# Side-chain replacements in a nanobody against a BppU N-terminal domain-containing protein

The binder covers a patch of β-strands and adjoining loops on a BppU N-terminal domain-containing protein from Halobacteria, where hydrophobic side chains lie among many acidic ones. It is a nanobody of 116 residues. All structures and binding outcomes described here are computed, and none comes from a measurement.

Target sequence: MCESFYLKSGDTAPVLEAVLLDENGESIDLNDAEVQFRLQEPRGGSPVLNDAATSFDANGGIVRYSWSEDEISELTGRFRADFIVDYPDGSQETFPNDGFHDVIITD

Starting binder: QLQLVESGGGLVQAGGSLRLSCTASGSTYIMGWFRQGPGKEREFVAYINVNSGSTYYADSVKGRFTISRDNAKNTLYLQMNSLKSEDTAVYYCAALLSRYHLILVWGKGTRVTVSS

Structure prediction before any mutation:
């Protein structure tokens, strides 16, 4: 069964924690990088949420996102989630490198 | 449904050692340990890539803690040496199911208390 991340509309208690891995399955060095957490509708388009995430351990590629109450309270349905990393050299990557996470927000 | 069951927590004097174990009910790609001290947010401790064997440690535990895995038993270990009072926490096993699912799955935790 493919795992989905579930939360109720308006709930901020479930902190989302992830390990960012490259195409070879190795962790990403996040030193001096900026990380965004993004939600999109399944067909894509402009993100419904694109907020800063915290790099919790930069050498280990570990990120944390705490849900914004104002934003999550207005969302219901199925979304695609990923992380966007802006590196100090100006380059950018999206994680996972292949695919996305399934996030389901219910009333 | 992946289940992670931790064991090995307890009371230990500062300077002492403890070994934590975590058994997974199914396949994992990353296995690791996080901890949450009294009144603190959960923080990273260590993880191991199950396939490559690469290990990663938080700066606060480098040189004192060693993460390892017994692939035959599907069991993760954390050897904790030179324990300090600051190491007092509930220790959680965490895992990724695959290289494509980057959101961590959590165990229920095992308590470690380091006394003076």
């Amino acid at each position: 069964m493919c795992e989905s991340f579930y939360l109720k509309s308006g709930d901020t208690a479930p902190v989302l924690e992830a390990v960012l891995l490259d195409e070879n399955g190795e962790s990403i060095d996040l030193n001096d990088a900026e990380v965004q957490f993004r939600l999109q509708e399944p067909r894509g388009g402009s993100p419904v949420l694109n907020d800063a995430a915290t790099s919790f351990d930069a050498n280990g590629g570990i990120v944390r996102y705490s849900w914004s109450e104002d934003e999550i309270s207005e969302l219901t349905g199925r979304f695609r989630a990923d992380f966007i990393v802006d590196y100090p050299d100006g380059s950018q990557e999206t994680f996972p490198n292949d695919g996305f996470h399934d996030v389901i927000i219910t009333d | 449904q992946l289940q992670l069951v931790e064991s090995g927590g307890g009371l230990v004097q500062a300077g002492g050692s403890l070994r934590l174990s975590c058994t997974a009910s199914g396949s994992t790609y990353i296995m690791g340990w996080f901890r949450q001290g009294p009144g603190k947010e959960r923080e990273f401790v260590a993880y191991i890539n199950v396939n490559s064997g690469s290990t990663y440690y938080a700066d606060s535990v480098k040189g004192r803690f060693t993460i390892s895995r017994d692939n035959a038993k599907n069991t993760l270990y954390l050897q904790m040496n030179s324990l300090k009072s600051e190491d007092t926490a509930v220790y959680y096993c965490a895992a990724l199911l695959s290289r494509y699912h980057l959101i961590l799955v959590w165990g229920k935790g095992t308590r470690v208390t380091v006394s003076s």

Residues are numbered sequentially along each chain, without an antibody numbering scheme. In the starting model, binder L102 and L104 form backbone hydrogen bonds with target V19 and E17. Binder F34, F44 and Y47 gather around target I62, while binder E41 and R42 form salt bridges with target R64 and E17, respectively. Each trial modifies the baseline, the best design so far, and is compared with it. Replacements are carried forward only where stated.

## I30W/N49Y/L96M/L104H

With I30W/N49Y/L96M/L104H in place, the binder is predicted to underperform the baseline. Originally, binder L96 and L104 both rest on target V19, binder N49 hydrogen-bonds to the backbone of target G25, and binder I30 grazes target L21. The variant has no reliable pose, so crowding by the larger side chains is only a possible explanation.

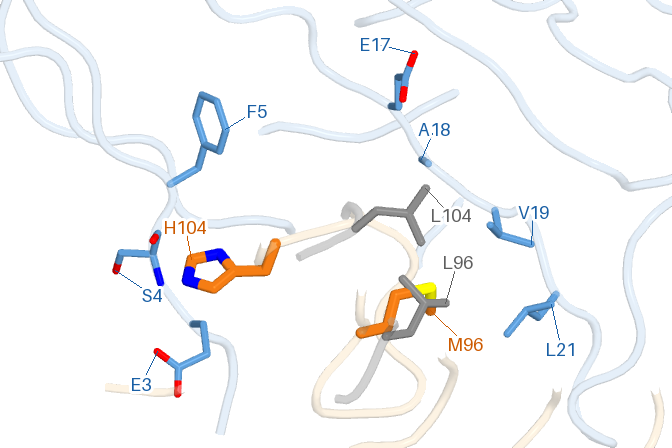
L104H and L96M are shown with target E17, V19 and L21, with old side chains gray, new ones orange and target residues blue. These views use one predicted model apiece and draw its polar contacts as dashes; a bond that most other predictions lack is treated as absent in the text.

## S52Y

The predicted effect of S52Y is weaker binding. Binder S52 hydrogen-bonds to target E26, whereas the tyrosine bonds to the backbone of target N24. The long aromatic side chain may fit less comfortably against this loop, despite finding a new partner.

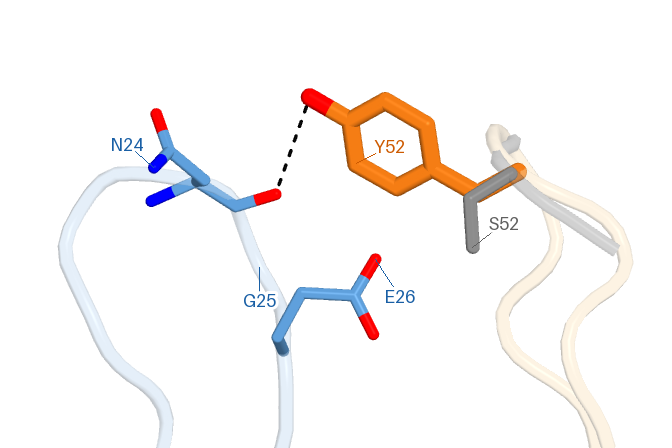
S52Y is shown beside target N24, G25 and E26.

## Y29L

Swapping in Y29L is expected to leave an about equally good binder. Leucine keeps the tyrosine's contact with target L21 but gives up target G25, and binder F44 gains a contact with target F56. An aliphatic side chain thus appears adequate here, although the baseline retains Y29.

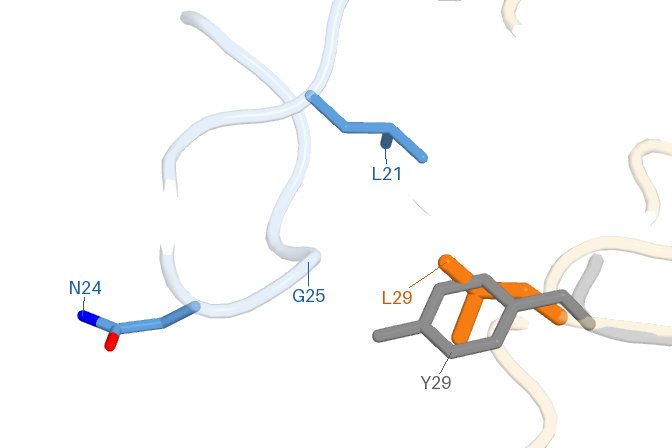
Y29L is shown with target L21, N24 and G25.

## L102G

L102G is classed as affinity-reducing in the prediction. Binder L102 nestles among target L20, L21, F95, P96 and H101. Glycine preserves the backbone hydrogen bond with target V19 but loses all of that packing, and binder R42 loses its backbone hydrogen bond to target R64. The vacated space is the likely cost.

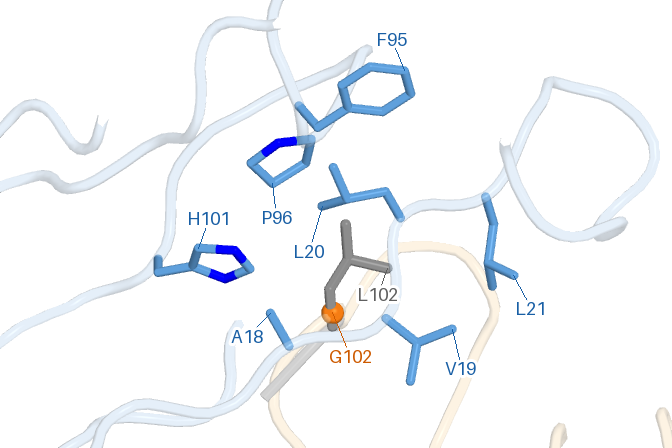
L102G is shown among target V19, L20, L21, F95, P96 and H101.

## Y47G/Y56S

The Y47G/Y56S variant is predicted to engage the target less strongly than the baseline does. Binder Y47 lies against target V19, G60 and I62 and hydrogen-bonds to target S27 and the G60 backbone. Binder Y56 bonds to target E26 and leans on S27. Without the two rings the binder cannot be placed with confidence, which suggests that at least one helps to seat it.

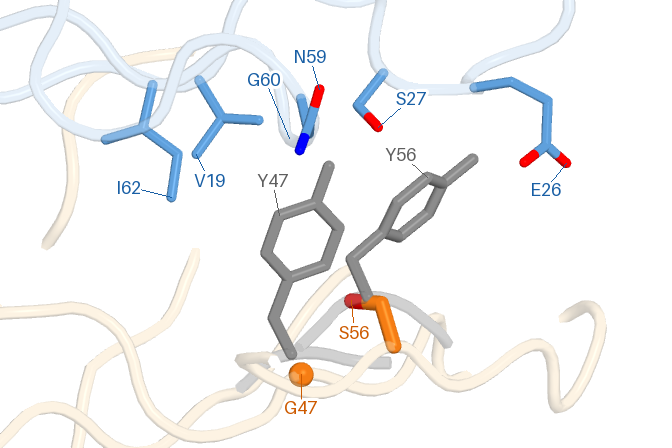
Y47G and Y56S are shown with target V19, E26, S27, G60 and I62.

## Y47P/Y100I

In the Y47P/Y100I mutant, modelled binding is diminished. Proline keeps none of the steady contacts of binder Y47. Binder Y100 rests on target D98, while its isoleucine replacement only brushes target P96 and H101. Binder N49 also loses its bond to target G25, though binder W106 gains one to target E17. Losing the Y47 contacts is a plausible cause, but the trial does not isolate it.

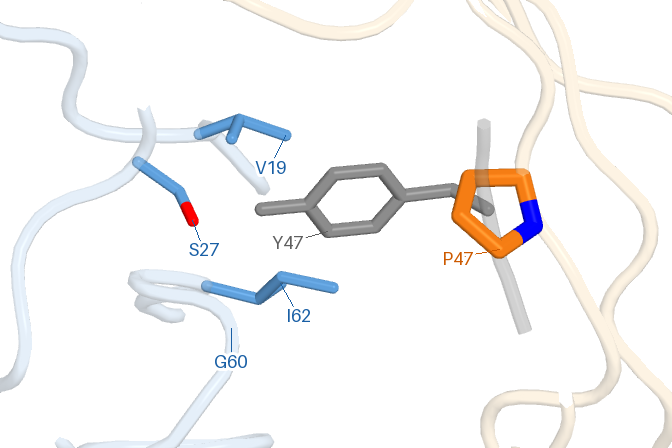
Y47P is shown with target V19, S27, G60 and I62.

## Y29W/Y47F/H101R/L102K

With Y29W/Y47F/H101R/L102K in place, the binder is predicted to fall far below the baseline. The replacements enlarge the ring beside target L21, remove the hydroxyl of binder Y47, alter the residue touching target E3, and put a charge where binder L102 meets largely nonpolar neighbours. Burying that charge could be costly, but no dependable pose emerges to separate these effects.

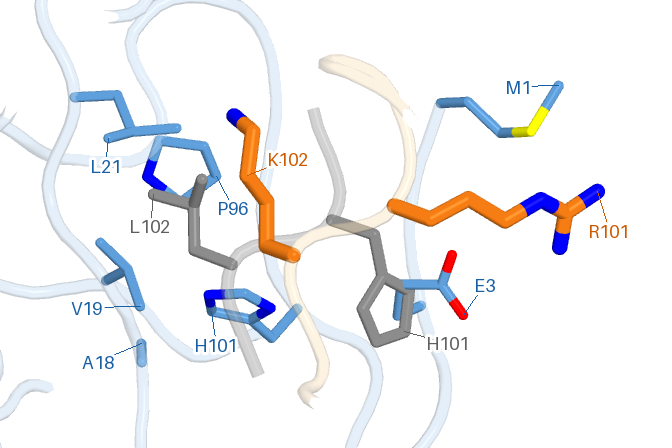
L102K and H101R are shown with target E3, V19, L21, P96 and H101.

## H101F/L104I

The expected effect of H101F/L104I is that binding weakens. In the baseline, binder H101 contacts target E3, and binder L104 lies along target E17 and V19. Phenylalanine removes polarity beside an acidic residue, and isoleucine moves a branch closer to the paired backbone. Either could matter, but the variant's placement is too uncertain to tell.

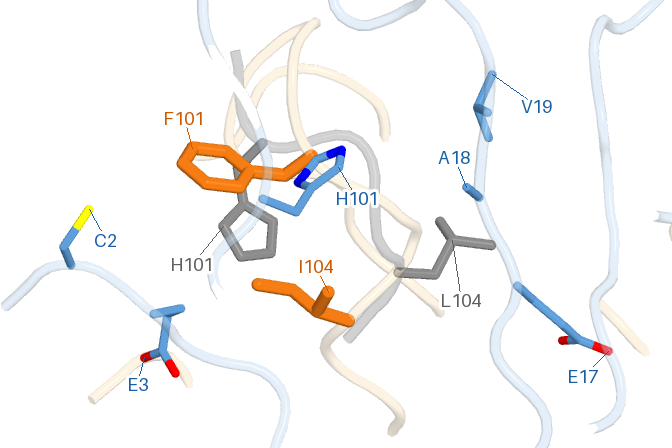
L104I and H101F are shown near target E3, E17 and V19, with the variant laid onto the baseline's pose.

## R99K

Swapping in R99K leaves predicted binding about the same. Both side chains hydrogen-bond to the backbone of target E23, while packing shifts from target E23 to G25. Either long, positive residue seems to suit this acidic loop, and the baseline keeps R99.

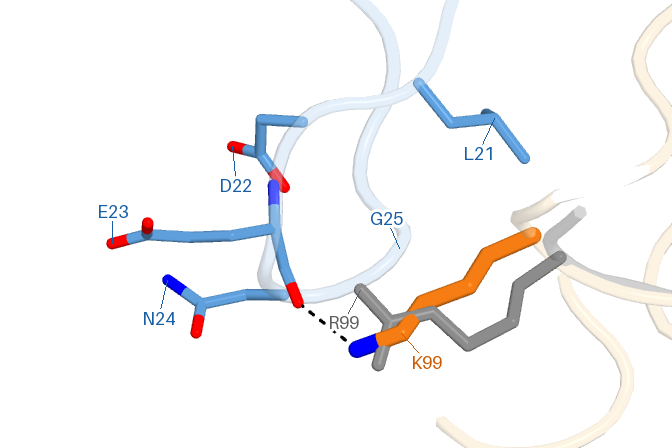
R99K is shown beside the target loop from L21 to G25.

## Y29P/I30Y/N49D/L102D

Y29P/I30Y/N49D/L102D is computed to be strongly affinity-reducing. The original residues all lie against target L21 or G25, and the variant finds no trustworthy pose. Two added carboxylates may be repelled by the acidic target, and binder D102 would occupy a largely nonpolar site. The proline could also distort its loop, so no single replacement takes the blame.

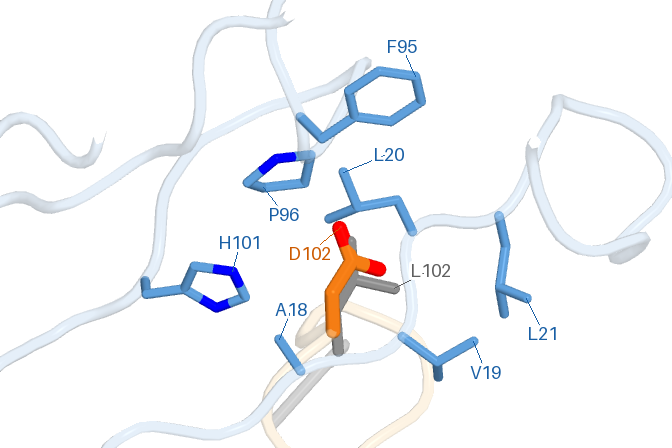
L102D is shown among target V19, L20, L21, F95, P96 and H101.

## Y100L/L104P

The Y100L/L104P variant is predicted to engage the target about as strongly as the baseline does. Binder L100 maintains the contact with target D98. Proline, lacking an amide hydrogen, loses the backbone bond with target E17 and only skims E17 and V19. Elsewhere, binder F34 gains target E17, binder F44 gains target G60, and binder Y56 bonds to the target S27 backbone, while binder Y47 leaves target I62. These shifts may offset the loss at position 104. Neither replacement is kept.

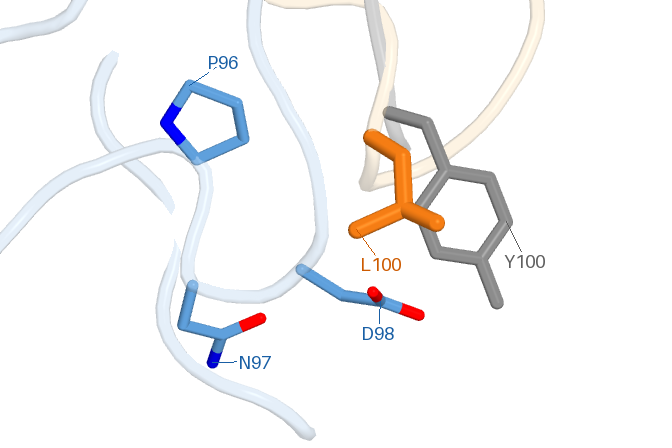
Y100L is shown with target P96, N97 and D98.

## Y29L/Y47I/N49E/I103L

In the Y29L/Y47I/N49E/I103L mutant, predicted binding is greatly diminished. Y29L is neutral alone, which points to the other replacements or their combination. Isoleucine cannot supply the side-chain hydrogen bonds of binder Y47, glutamate brings negative charge toward the acidic loop around target G25, and I103L reshapes the side chain touching target F5, L16 and H101. No reliable pose is available to distinguish these possibilities.

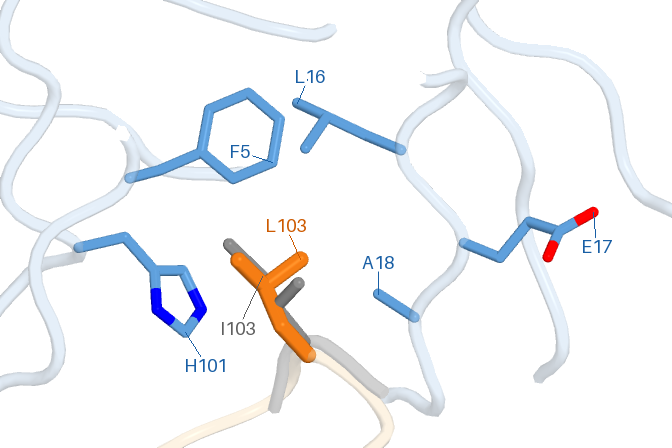
I103L is shown with target F5, L16 and H101.

## L102Q

With L102Q in place, the binder is predicted to outperform the baseline. Glutamine retains the backbone pairing with target V19 and the packing against target L20, L21, P96 and H101. It gives up target F95 but adds a hydrogen bond to the target L21 backbone. A neutral amide apparently fills the site while satisfying a polar group that leucine cannot.

Elsewhere, binder Y29 and R99 gain contacts with target G25 and binder F44 with target F56, while binder Y100 leaves target D98. L102Q is carried forward.

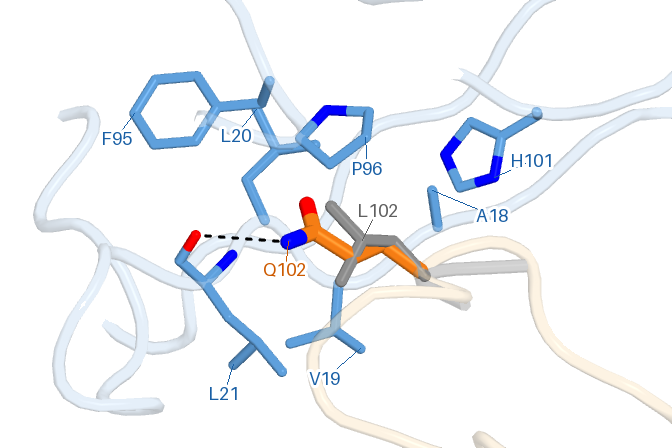
L102Q is shown among target V19, L20, L21, F95, P96 and H101.

## Y56S/L104M

The predicted effect of Y56S/L104M is much weaker binding. In the current baseline, binder Y56 hydrogen-bonds to target S27 and rests on G60, whereas serine makes no lasting contact. Methionine keeps the contacts of binder L104 and adds target A18. The missing tyrosine is therefore the more likely cause, although Y56S is not tested alone.

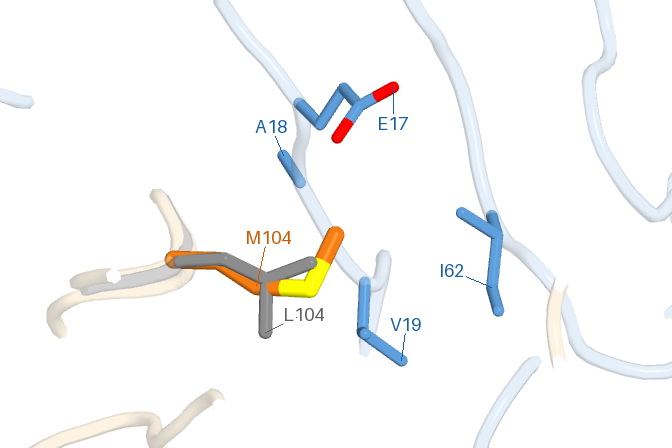
L104M is shown with target E17, A18, V19 and I62.

## R99K on the L102Q background

Swapping in R99K is again expected to give a comparable binder. Lysine reproduces the arginine's bond to the target E23 backbone and its contact with target G25, while binder Y29 loses its hydrogen bond to G25. The two basic residues still appear interchangeable, and R99 stays.

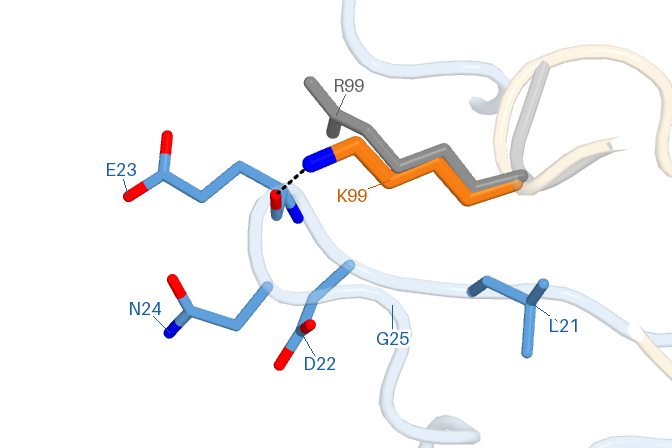
R99K is shown with target L21, D22, E23, N24 and G25.

## I103F

I103F is predicted to be affinity-reducing. Phenylalanine keeps the isoleucine's contacts with target F5, L16 and H101 and also reaches target A18 and F83. The contacts alone do not explain the decline, though the ring may be too bulky to sit there without strain.

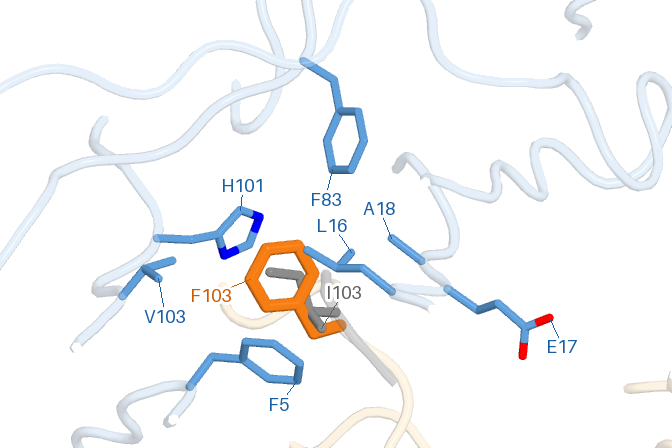
I103F is shown among target F5, L16, A18, F83 and H101.

## S54R/T55I

The S54R/T55I variant is predicted to engage the target more strongly than the baseline does. Binder position 54 only grazes target E26 before and after, position 55 has no persistent contact, and binder Y56 loses its hydrogen bond to target S27. Direct contacts thus fail to explain the gain. Longer-range attraction between arginine and the acidic surface is one possibility, and a change in loop conformation is another. Both replacements enter the baseline.

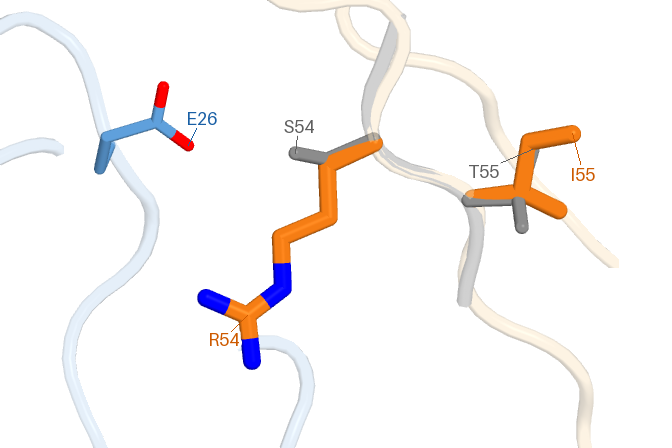
S54R and T55I are shown near target E26.

## R54K/L96T/R99K/H101Q

In the R54K/L96T/R99K/H101Q mutant, modelled binding is enhanced. Binder K54 settles against target E26, which the arginine only grazes. Binder K99 keeps the contacts of R99 and adds packing against target E23. In contrast, binder T96 loses the leucine's contact with target L21, and binder Q101 trades packing on target C2 for light touches on target M1, C2, E3 and H101.

Elsewhere, binder I30 gains target V19 and binder Y100 gains target P96 and D98, while binder S52 loses its bond to target E26. Closer contact between the lysines and the acidic loop may help, but R99K alone is neutral in earlier trials, and the gain belongs to the set. All four replacements are kept.

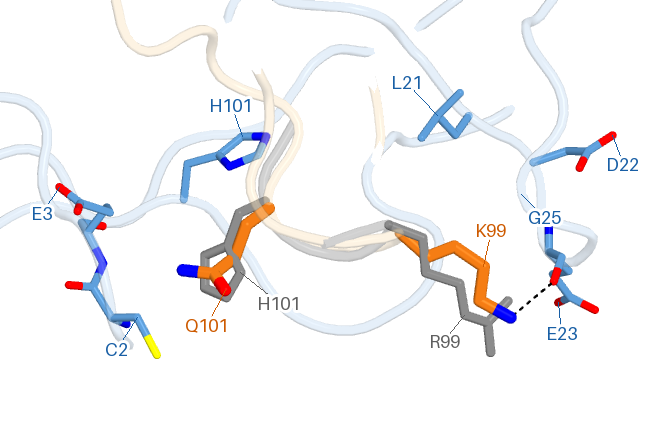
R99K and H101Q are shown with target C2, E3, E23, G25 and H101.

## S54K/T55I/L96T/R99K/H101Q/L102Q combined

The best design overall carries these six replacements relative to the start. It is predicted to bind far better than the starting nanobody, and its interface is modelled with confidence.

Final binder: QLQLVESGGGLVQAGGSLRLSCTASGSTYIMGWFRQGPGKEREFVAYINVNSGKIYYADSVKGRFTISRDNAKNTLYLQMNSLKSEDTAVYYCAATLSKYQQILVWGKGTRVTVSS

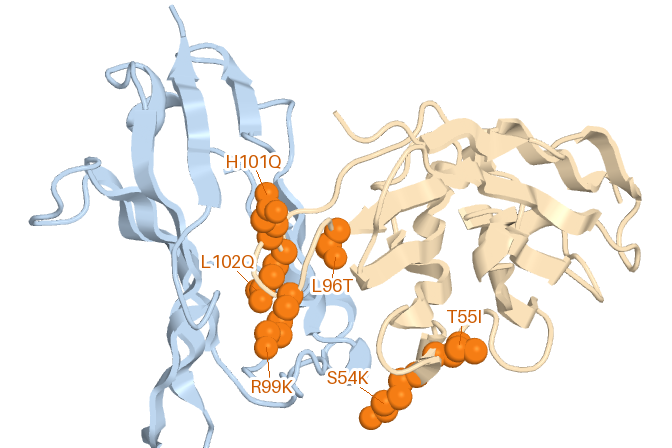
The whole final complex is shown with the target pale blue, the binder pale orange and the side chains that differ from the start as orange spheres.

The predictions favor a binder that pairs its backbone with the target strand from E17 to V19 and fills the space alongside. At binder position 102 they prefer glutamine, which both packs and hydrogen-bonds, over leucine, and leucine over glycine. At 103 they prefer isoleucine to the larger phenylalanine. Leucine serves at 104, although proline is tolerated together with Y100L.

Around this core, the favored binder keeps tyrosines at 47 and 56 near target G60, phenylalanines at 34 and 44 on target I62, and the salt bridges of binder E41 and R42, though only the tyrosines are probed by replacement. Facing the target loop from L21 to S27, it has tyrosine or leucine at 29, small neutral polar residues at 49 and 52, and lysine or arginine at 54 and 99.

The predictions argue against emptying binder position 102 and against adding aromatic bulk at 52 or 103. On the less direct evidence of combined replacements, they also disfavor a charge at 102, an acidic residue at 49, and the loss of Y47 or Y56.